Mutating an antibody Fv against a DUF3224 domain-containing protein

The target is a DUF3224 domain-containing protein from Eubacteriales, and the sequence used here may be just one domain of it. The binding site is a largely hydrophobic surface of β-strands and their neighboring loops.

Target sequence: MDGTFHVTLGTPIGPQRGTITFVDNNGSLSGTIRAMGETNDFTGSSNGNTFRISGVLNAGFLRIRYTAQGTVSGNTLRGTATTSAGVFQMSGTKTG

Starting Fv: VH: QVQLVQSGAEVKKPGSSVKVSCRASGGNFRTAVFSWVRQAPGQGLEWMGGIYVADDETHYAQKFQGRVTITADASTSTAYMELSSLRSEDTAVYYCARHRLIPGGFFIKYHLVMEYWGQGTLVTVSS VL: AIRMTQSPSSVSASVGDRVTITCRASQSVGSNLAWYQQKPGKAPKLLIYSASSLASGVPSRFSGSGSGTDFTLTISSLQPEDFATYYCQQSYSTELTFGPGTKVDIK

The two are predicted to dock like this:
Amino acid sequence: MDGTFHVTLGTPIGPQRGTITFVDNNGSLSGTIRAMGETNDFTGSSNGNTFRISGVLNAGFLRIRYTAQGTVSGNTLRGTATTSAGVFQMSGTKTG
Amino acid sequence: QVQLVQSGAEVKKPGSSVKVSCRASGGNFRTAVFSWVRQAPGQGLEWMGGIYVADDETHYAQKFQGRVTITADASTSTAYMELSSLRSEDTAVYYCARHRLIPGGFFIKYHLVMEYWGQGTLVTVSS
Amino acid sequence: AIRMTQSPSSVSASVGDRVTITCRASQSVGSNLAWYQQKPGKAPKLLIYSASSLASGVPSRFSGSGSGTDFTLTISSLQPEDFATYYCQQSYSTELTFGPGTKVDIK
Repeated sequence: MDGTFHVTLGTPIGPQRGTITFVDNNGSLSGTIRAMGETNDFTGSSNGNTFRISGVLNAGFLRIRYTAQGTVSGNTLRGTATTSAGVFQMSGTKTG
Repeated sequence: QVQLVQSGAEVKKPGSSVKVSCRASGGNFRTAVFSWVRQAPGQGLEWMGGIYVADDETHYAQKFQGRVTITADASTSTAYMELSSLRSEDTAVYYCARHRLIPGGFFIKYHLVMEYWGQGTLVTVSS
Repeated sequence: AIRMTQSPSSVSASVGDRVTITCRASQSVGSNLAWYQQKPGKAPKLLIYSASSLASGVPSRFSGSGSGTDFTLTISSLQPEDFATYYCQQSYSTELTFGPGTKVDIK
């Protein structure tokens, strides 16, 4: 599952763009989400084409756990990101 | 459409406690983020702490740690701030505010802004 | 905690003047900076979020700029209703902090 994807997250305030870079070591995922000059490291797992990752997002004084899960098929990423504040649809395309 | 209505003014003696309420209408209370901000007469704004209702996650300014308790009751859509061991310098208007979360980087970073404010509650601590 | 400062502490200006208020953070807050307007006897009102984005219903004569540690609020043509105190506020850290405020008086 190694690679970088341009991704878009569907939110109530419109699409939000970023990139996800996966580093896959025998099903042990790590990597970085980048958006708007910010970065966020995550950990997770893969099983075939599926991924499940988690991390902690920053919202002012809050530190909120998120999970994201989905699939990578060819160059296409699809999935959802889940927080206690909501579930958001995610889609993307591999760039490298 | 979000409205915040606070409890009325209070006069307190030093050493006592005060509990101020903030009743919210509109929006989804269970996913709300509230802050409490005070302003002494003629002075600036001072953040005291806040709560994320969904996770019951609280954070307090260091100055108030140990004296302030922020809670929320989803059944009445009401946030509370309790300040103990009151001193005369605690005389202030106390505001509740509800945050809006602004995406600042995909879903990994949000900015919190205090978009909706209560009318304020004057607490007077006099000896 | 991240300390915020503002300059000037007060300003007197005429209607139509350009007014500039600066805010400095003791460490980088990225773009996690908001500006609030407070009129006497009223709760604060959000003007600018994310350093430069105008809040809903705020006149276009207000603008914000900056990132990191140095930020500016500009009123391009001061109006009588802009008589107020202005506060910057960072939301980068787990302890939110306000600047000390800048009072704008209209001559």

Every structure and binding outcome here comes from a prediction model, and none has been measured. Numbering is sequential along each chain and follows no antibody scheme. Binder residues are marked VH or VL, and unmarked residues belong to the target.

In the starting model, CDR-H3 lies across the strands near Leu9, Ile33 and Tyr66, while residues from both chains surround the target loop carrying Phe61. Each variant is compared with the parent, the best design so far.

1. VH G104I leaves predicted affinity about the same. In CDR-H3, VH Gly104 only grazes Ala35, Met36 and Glu38, and the isoleucine likewise just brushes Gln16 and Met36. Elsewhere, VH Leu101 gains contact with Leu62 and Ile64, while VH Asp55 loses its hydrogen bond to Ser84. The position seems to have spare room, but the mutation is not kept.

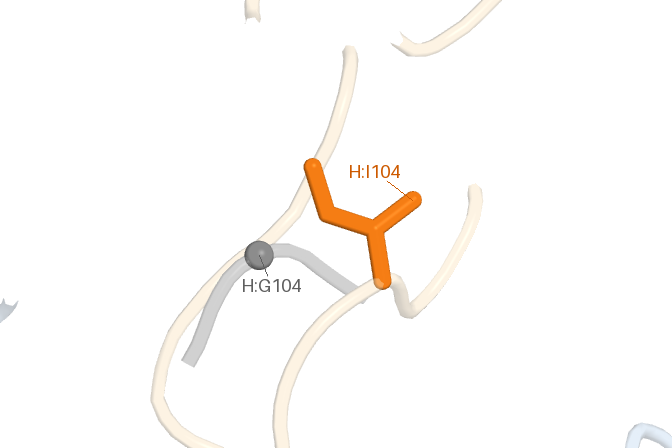
VH G104I, with no target residue near enough to draw; close-ups show the old side chain in gray, the new one in orange and target residues in blue. In every panel, a dashed line is a polar contact in that particular model; the text follows the consensus of the predictions, so the two can differ.

2. VH I108S is predicted to impair binding. VH Ile108, in CDR-H3, rests against Ile33, Thr39 and Asn40 and shares a backbone hydrogen bond with Asn58. The serine variant has no reliable pose to inspect, but its small, unbranched side chain may offer too little packing surface. The parent stays.

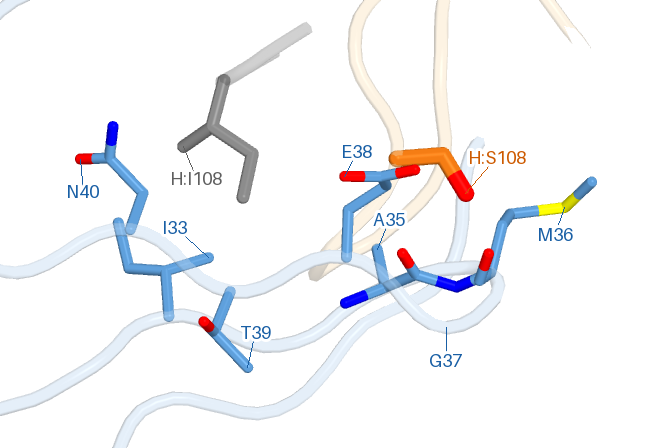
VH I108S overlaid on the parent's pose, near Ile33, Thr39 and Asn40.

3. VH G50Y/F107Y with VL T94Y is expected to reduce affinity sharply. In the parent, VH Gly50 in CDR-H2 skims Phe61, VL Thr94 in CDR-L3 packs against it, and VH Phe107 in CDR-H3 meets Leu9, Ile33, Tyr66 and Ala81. The variant cannot be placed with confidence. Crowding around Phe61 or a hydroxyl on a hydrophobic patch could be responsible, but the effects cannot be separated. All three are dropped.

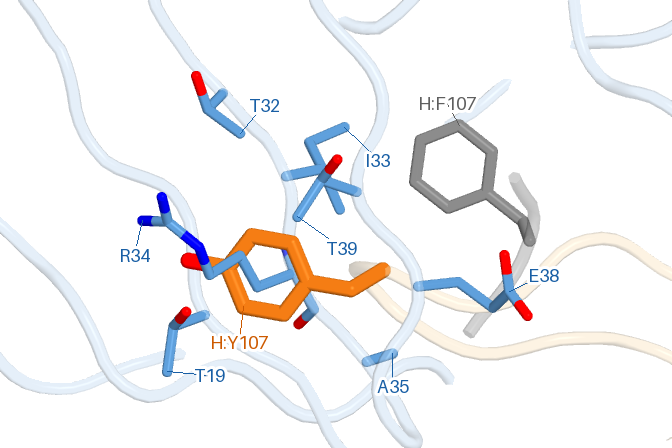
VH F107Y overlaid on the parent's pose, near Ile33, Arg34 and Ala35.

4. VH I108T outperforms the parent in silico. The threonine keeps the isoleucine's contact with Ile33 and packs against Arg34, Ala35 and Glu38 in place of Thr39 and Asn40. Nearby, VH Phe106 gains a backbone hydrogen bond with Arg17. Unlike serine, threonine retains a β-branch, which favors an extended backbone, and its hydroxyl may suit this partly polar edge better than isoleucine does. This variant becomes the parent.

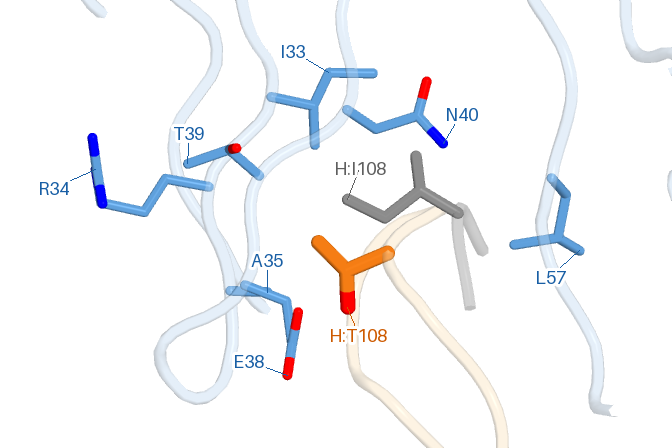
VH I108T with Ile33, Arg34, Ala35 and Glu38.

5. With VH G105L, predicted affinity decreases. VH Gly105 in CDR-H3 makes a backbone hydrogen bond to Gln16, which the leucine exchanges for contact with Met36. Its neighbor VH Phe106 also loses Thr8 and the bond with Arg17. Glycine probably allows a backbone shape that seats this part of the loop, and it is retained.

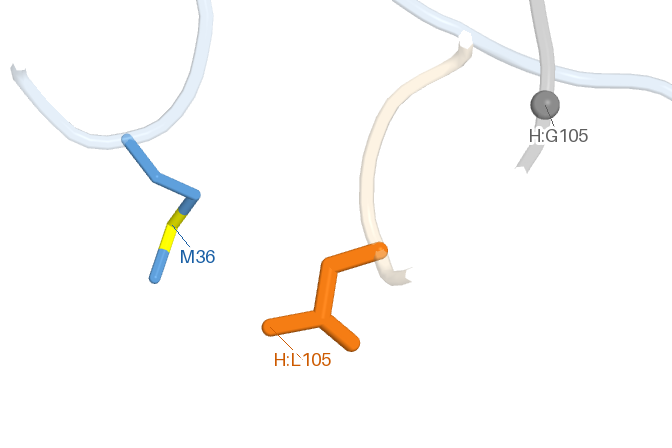
VH G105L beside Met36, with the parent overlaid on the variant's pose.

6. VH Y52V is predicted to be very harmful. VH Tyr52 in CDR-H2 lies against Leu62 and Ile64 and hydrogen-bonds to Ser84. No dependable pose emerges with valine, which may be too short to reach these residues. The parent is unchanged.

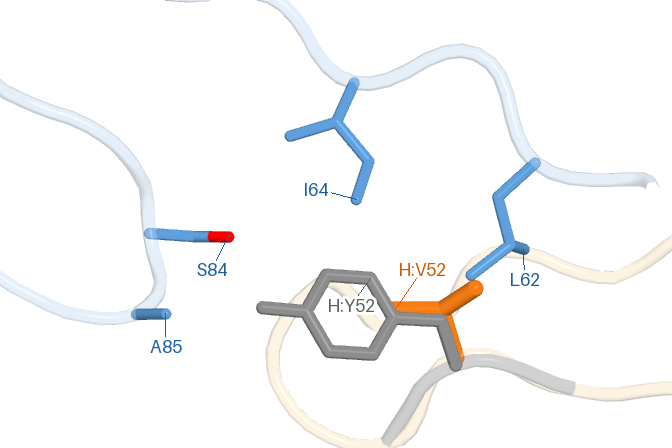
VH Y52V overlaid on the parent's pose, near Leu62, Ile64 and Ser84.

7. VH Y52L underperforms the parent in silico. Leucine preserves the tyrosine's contacts with Leu62 and Ile64 but cannot hydrogen-bond to Ser84, and VH Phe107 loses Thr83. The penalty is smaller than for valine, which suggests that reach helps but that hydrophobic contact alone does not replace tyrosine in this parent. Tyrosine stays.

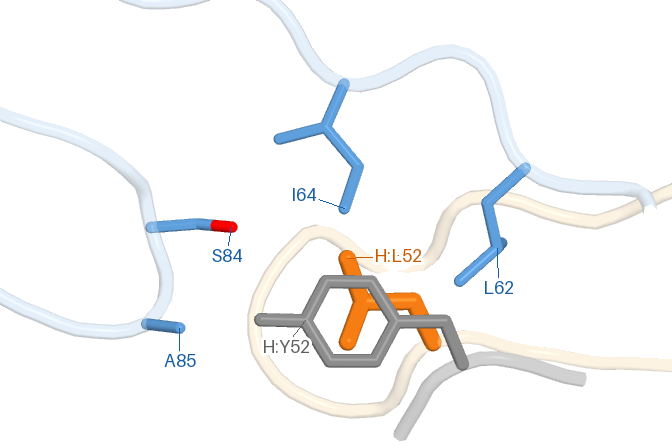
VH Y52L with Leu62, Ile64, Ser84 and Ala85.

8. VH T31I/F107Y with VL S93G is expected to reduce affinity. VH Ile31 in CDR-H1 touches Ala85 as the threonine did, and VL Gly93 in CDR-L3, like the serine, only brushes the Phe61 loop. The pose shifts, however, and VH Tyr107 lies against Arg34, leaving the phenylalanine's place on Leu9, Leu57, Tyr66, Ala81 and Thr83. That patch may disfavor a hydroxyl, although VH F107Y is never tested alone. None of the three is kept.

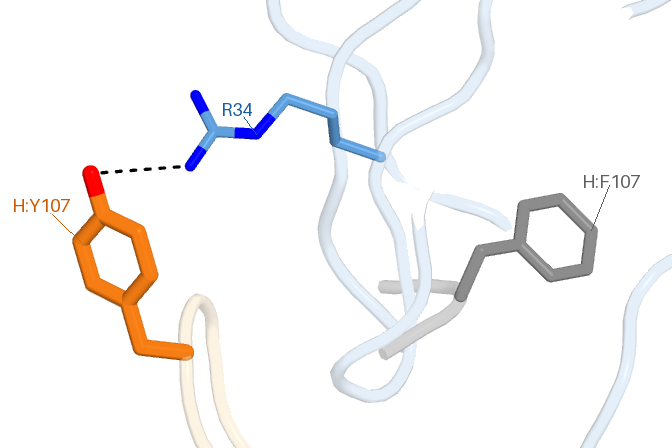
VH F107Y beside Arg34, with the parent overlaid on the variant's pose.

9. VH F106W is predicted to impair binding severely. VH Phe106 in CDR-H3 nestles among Val7, Thr8, Leu9, Arg17, Ile33 and Met90. Tryptophan reaches Ile20 and Ala35 and hydrogen-bonds to the Gln16 backbone, but gives up Thr8, Met90 and the backbone bond with Arg17. VH Thr108 also loses Arg34 and Ala35. The larger ring appears to fit poorly despite its new contacts, and phenylalanine remains.

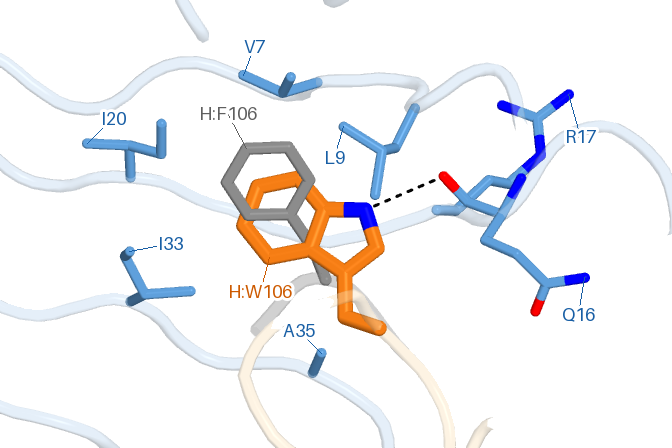
VH F106W with Val7, Leu9, Gln16, Arg17, Ile20, Ile33 and Ala35.

10. Predicted affinity decreases steeply with VH P103E. VH Pro103 in CDR-H3 leans on Ile13, and the glutamate variant yields no trustworthy pose. Placing a charge beside a hydrophobic residue and removing proline's restraint on the backbone could both be costly. The mutation is discarded.

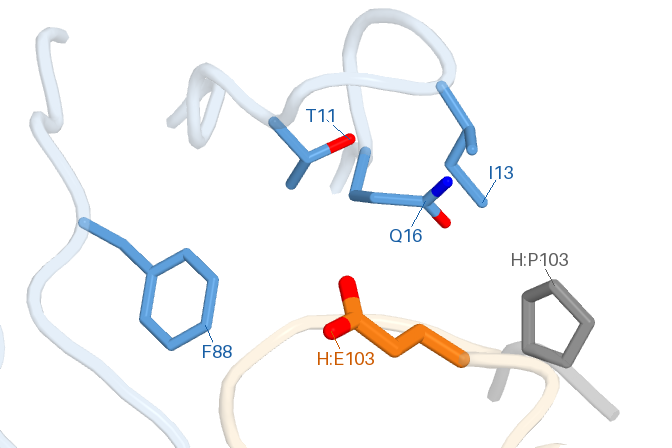
VH P103E near Thr11, Ile13, Gln16 and Phe88.

11. VH A54F underperforms the parent by a wide margin in silico. VH Ala54 in CDR-H2 sits against Ser84, where there may be no room for a phenyl ring. The variant's pose is too uncertain to confirm this. Alanine is kept.

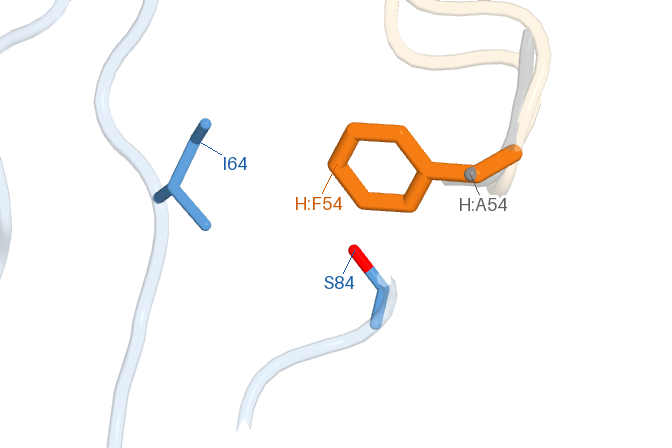
VH A54F overlaid on the parent's pose, near Ile64 and Ser84.

12. VH E57M is predicted to be harmful. VH Glu57 in CDR-H2 packs against Leu62 and hydrogen-bonds to the Arg63 backbone. Methionine touches both residues but loses that bond, while VH His99 loses Phe61 and VH Tyr110 loses its backbone bond with Gly60. The carboxylate may help position the Fv on this loop, and it stays.

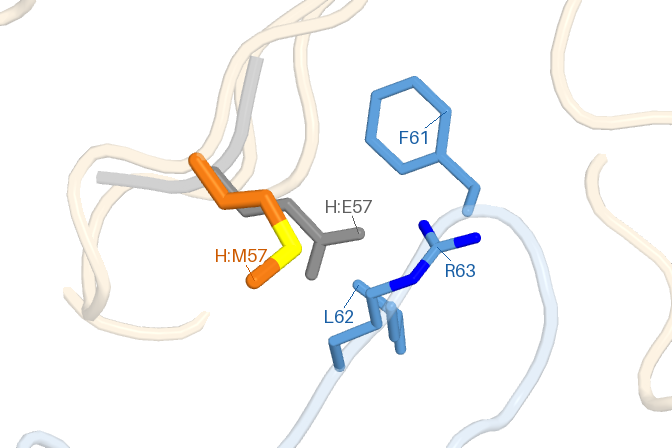
VH E57M near Phe61, Leu62 and Arg63, with the parent overlaid on the variant's pose.

13. VL L96I is predicted to be harmless, though it brings no gain. Leucine and isoleucine at this CDR-L3 position both pack against Phe61, so either shape seems adequate. The parent keeps leucine.

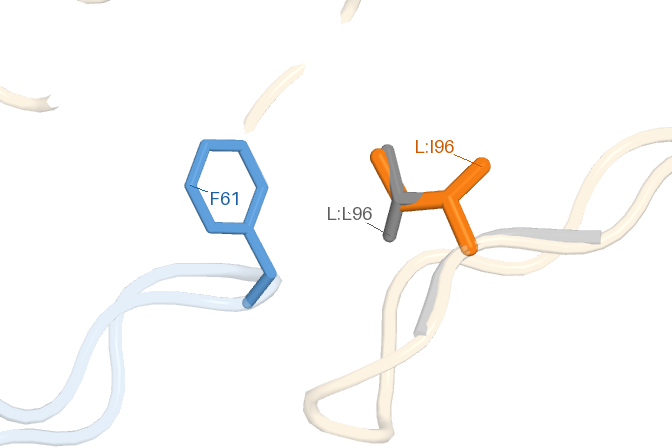
VL L96I beside Phe61.

14. VH G104I/F107L/Y110L is expected to enhance affinity greatly. Within CDR-H3, VH Ile104 packs against Met36, which the glycine only grazed. VH Leu107 keeps the phenylalanine's contacts with Leu9, Tyr66 and Ala81, trading Leu57, Thr83 and a backbone bond to Asn40 for Ile33. VH Leu110 keeps the tyrosine's contacts with Leu57, Ala59 and the Asn58 backbone, adds Ile64 and loses the Gly60 bond. VH Leu101, VH Ile102 and VH Pro103 gain Ala85, Ile13 and Thr11, respectively, while CDR-H2 loses hydrogen bonds to Ser84 and Arg63. The smaller leucines may let the whole loop settle more snugly. No single mutation can be credited, and VH G104I alone was neutral in the starting design. All three pass into the new parent.

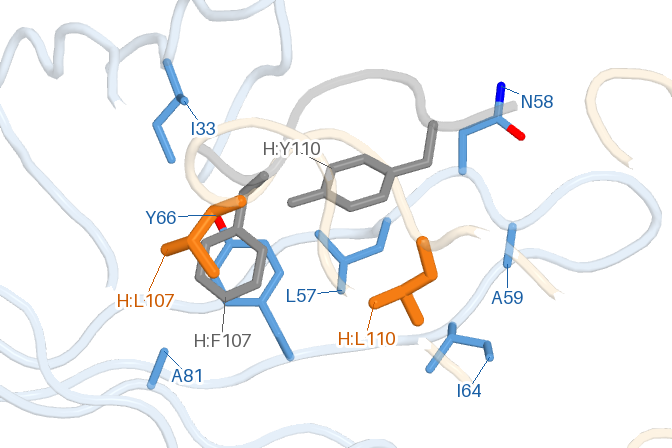
VH F107L/Y110L with Ile33, Leu57, Asn58, Ala59, Ile64, Tyr66 and Ala81.

15. VH K109R is predicted to improve binding. The lysine in CDR-H3 already forms a salt bridge with Glu38, and arginine keeps it while also resting its broad guanidinium-tipped side chain against Asn58. VH Glu57 regains its bond to the Arg63 backbone, though VH His59 loses one to the Phe61 backbone. The added contacts may explain the gain, and this variant becomes the parent.

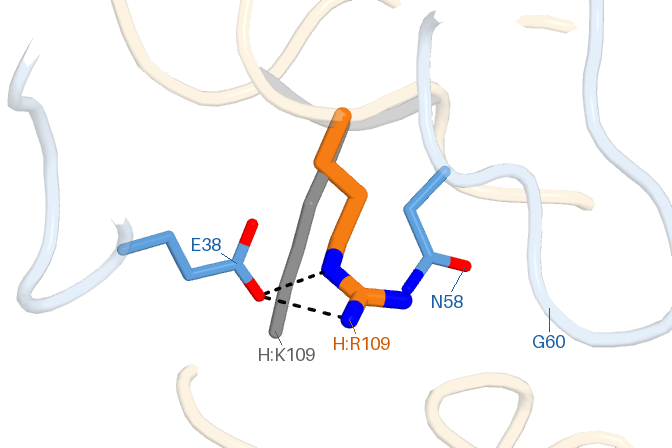
VH K109R with Glu38, Asn58 and Gly60.

16. VL G30Y makes little difference to predicted affinity. VL Gly30 in CDR-L1 has no lasting contact with the target, whereas tyrosine reaches Met36 and Gly37. VH Glu57 loses its bond to Arg63. The extra contact at the rim brings no apparent net benefit, and it is not carried forward.

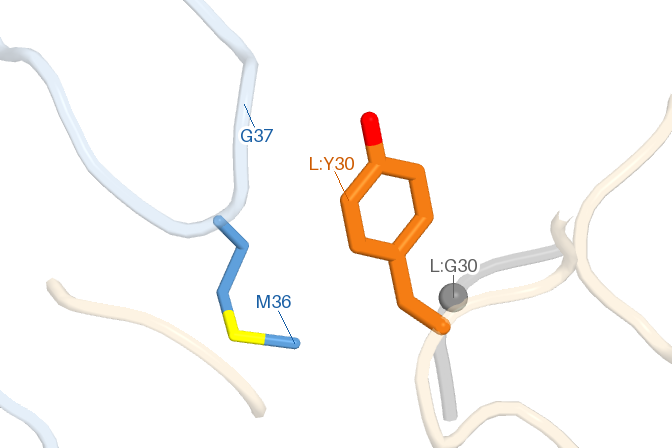
VL G30Y beside Met36 and Gly37.

17. VH R109Q performs about as well as the parent in silico. Glutamine touches Glu38 but gives up the salt bridge and the Asn58 contact, and the bond from VH Glu57 to Arg63 is lost. VL Tyr92 gains a hydrogen bond to Glu38, which may compensate. Since glutamine matches arginine and lysine falls behind it, positive charge alone is unlikely to decide this position. Arginine stays.

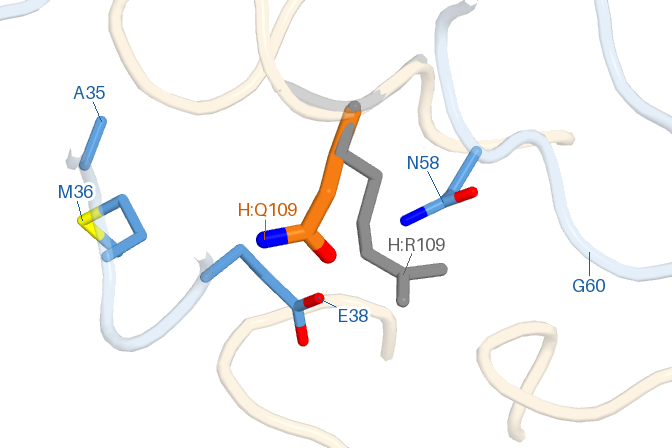
VH R109Q near Glu38, Asn58 and Gly60.

18. VH Y52E leaves predicted affinity essentially unchanged. In this parent, VH Tyr52 packs against Leu62, Ile64 and Ser84 but no longer hydrogen-bonds to Ser84. Glutamate holds only Leu62, VH Leu101 picks up Ile64, and the bond from VH Glu57 to Arg63 disappears. The contacts do not fully explain why glutamate is tolerated when valine and leucine were not; the remodeled CDR-H3 may have made this position less important. Tyrosine is retained.

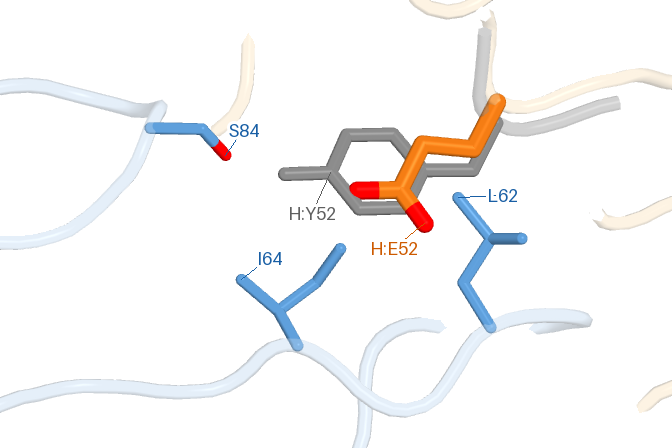
VH Y52E near Leu62, Ile64 and Ser84.

The best design overall is variant 15, which carries VH G104I/F107L/I108T/K109R/Y110L and an unchanged VL. It has a confidently modeled interface and far outperforms the starting Fv in silico.

Final Fv: VH: QVQLVQSGAEVKKPGSSVKVSCRASGGNFRTAVFSWVRQAPGQGLEWMGGIYVADDETHYAQKFQGRVTITADASTSTAYMELSSLRSEDTAVYYCARHRLIPIGFLTRLHLVMEYWGQGTLVTVSS VL: AIRMTQSPSSVSASVGDRVTITCRASQSVGSNLAWYQQKPGKAPKLLIYSASSLASGVPSRFSGSGSGTDFTLTISSLQPEDFATYYCQQSYSTELTFGPGTKVDIK

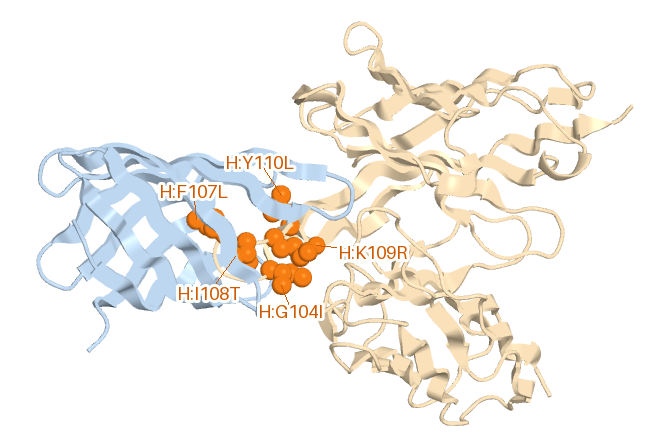
The final complex, with the target in pale blue, the Fv in pale orange and side chains that differ from the start as orange spheres.

The predictions favor a CDR-H3 that fits closely onto the target's hydrophobic strands. VH Phe106 covers Val7, Leu9, Ile33 and Met90, supported by VH Pro103 and by VH Gly105 with its backbone bond to Gln16. Aliphatic side chains are favored as a set: VH Ile104 on Met36, VH Leu107 against Leu9, Ile33, Tyr66 and Ala81, and VH Leu110 against Leu57, Ala59 and Ile64. The polar edge around Glu38, Asn40 and Asn58 suits a β-branched threonine at VH 108 and arginine or glutamine at VH 109, with the backbones of VH 108 and VH 110 bonding to Asn58.

The other anchor is Phe61, enclosed by VH Val33, VH Trp47, VH His59, VH Leu112, VL Thr94 and a leucine or isoleucine at VL 96. Beside it, the models prefer glutamate to methionine at VH 57. They favor tyrosine over valine or leucine at VH 52, although glutamate is tolerated there in the final background.

The predictions argue against extra bulk at VH 54, VH 105 and VH 106, glutamate at VH 103 and serine at VH 108. Tyrosine at VH 107 is also suspect, though it appears only alongside other mutations. On this target, a new contact is expected to help little if it unseats the ones already in place.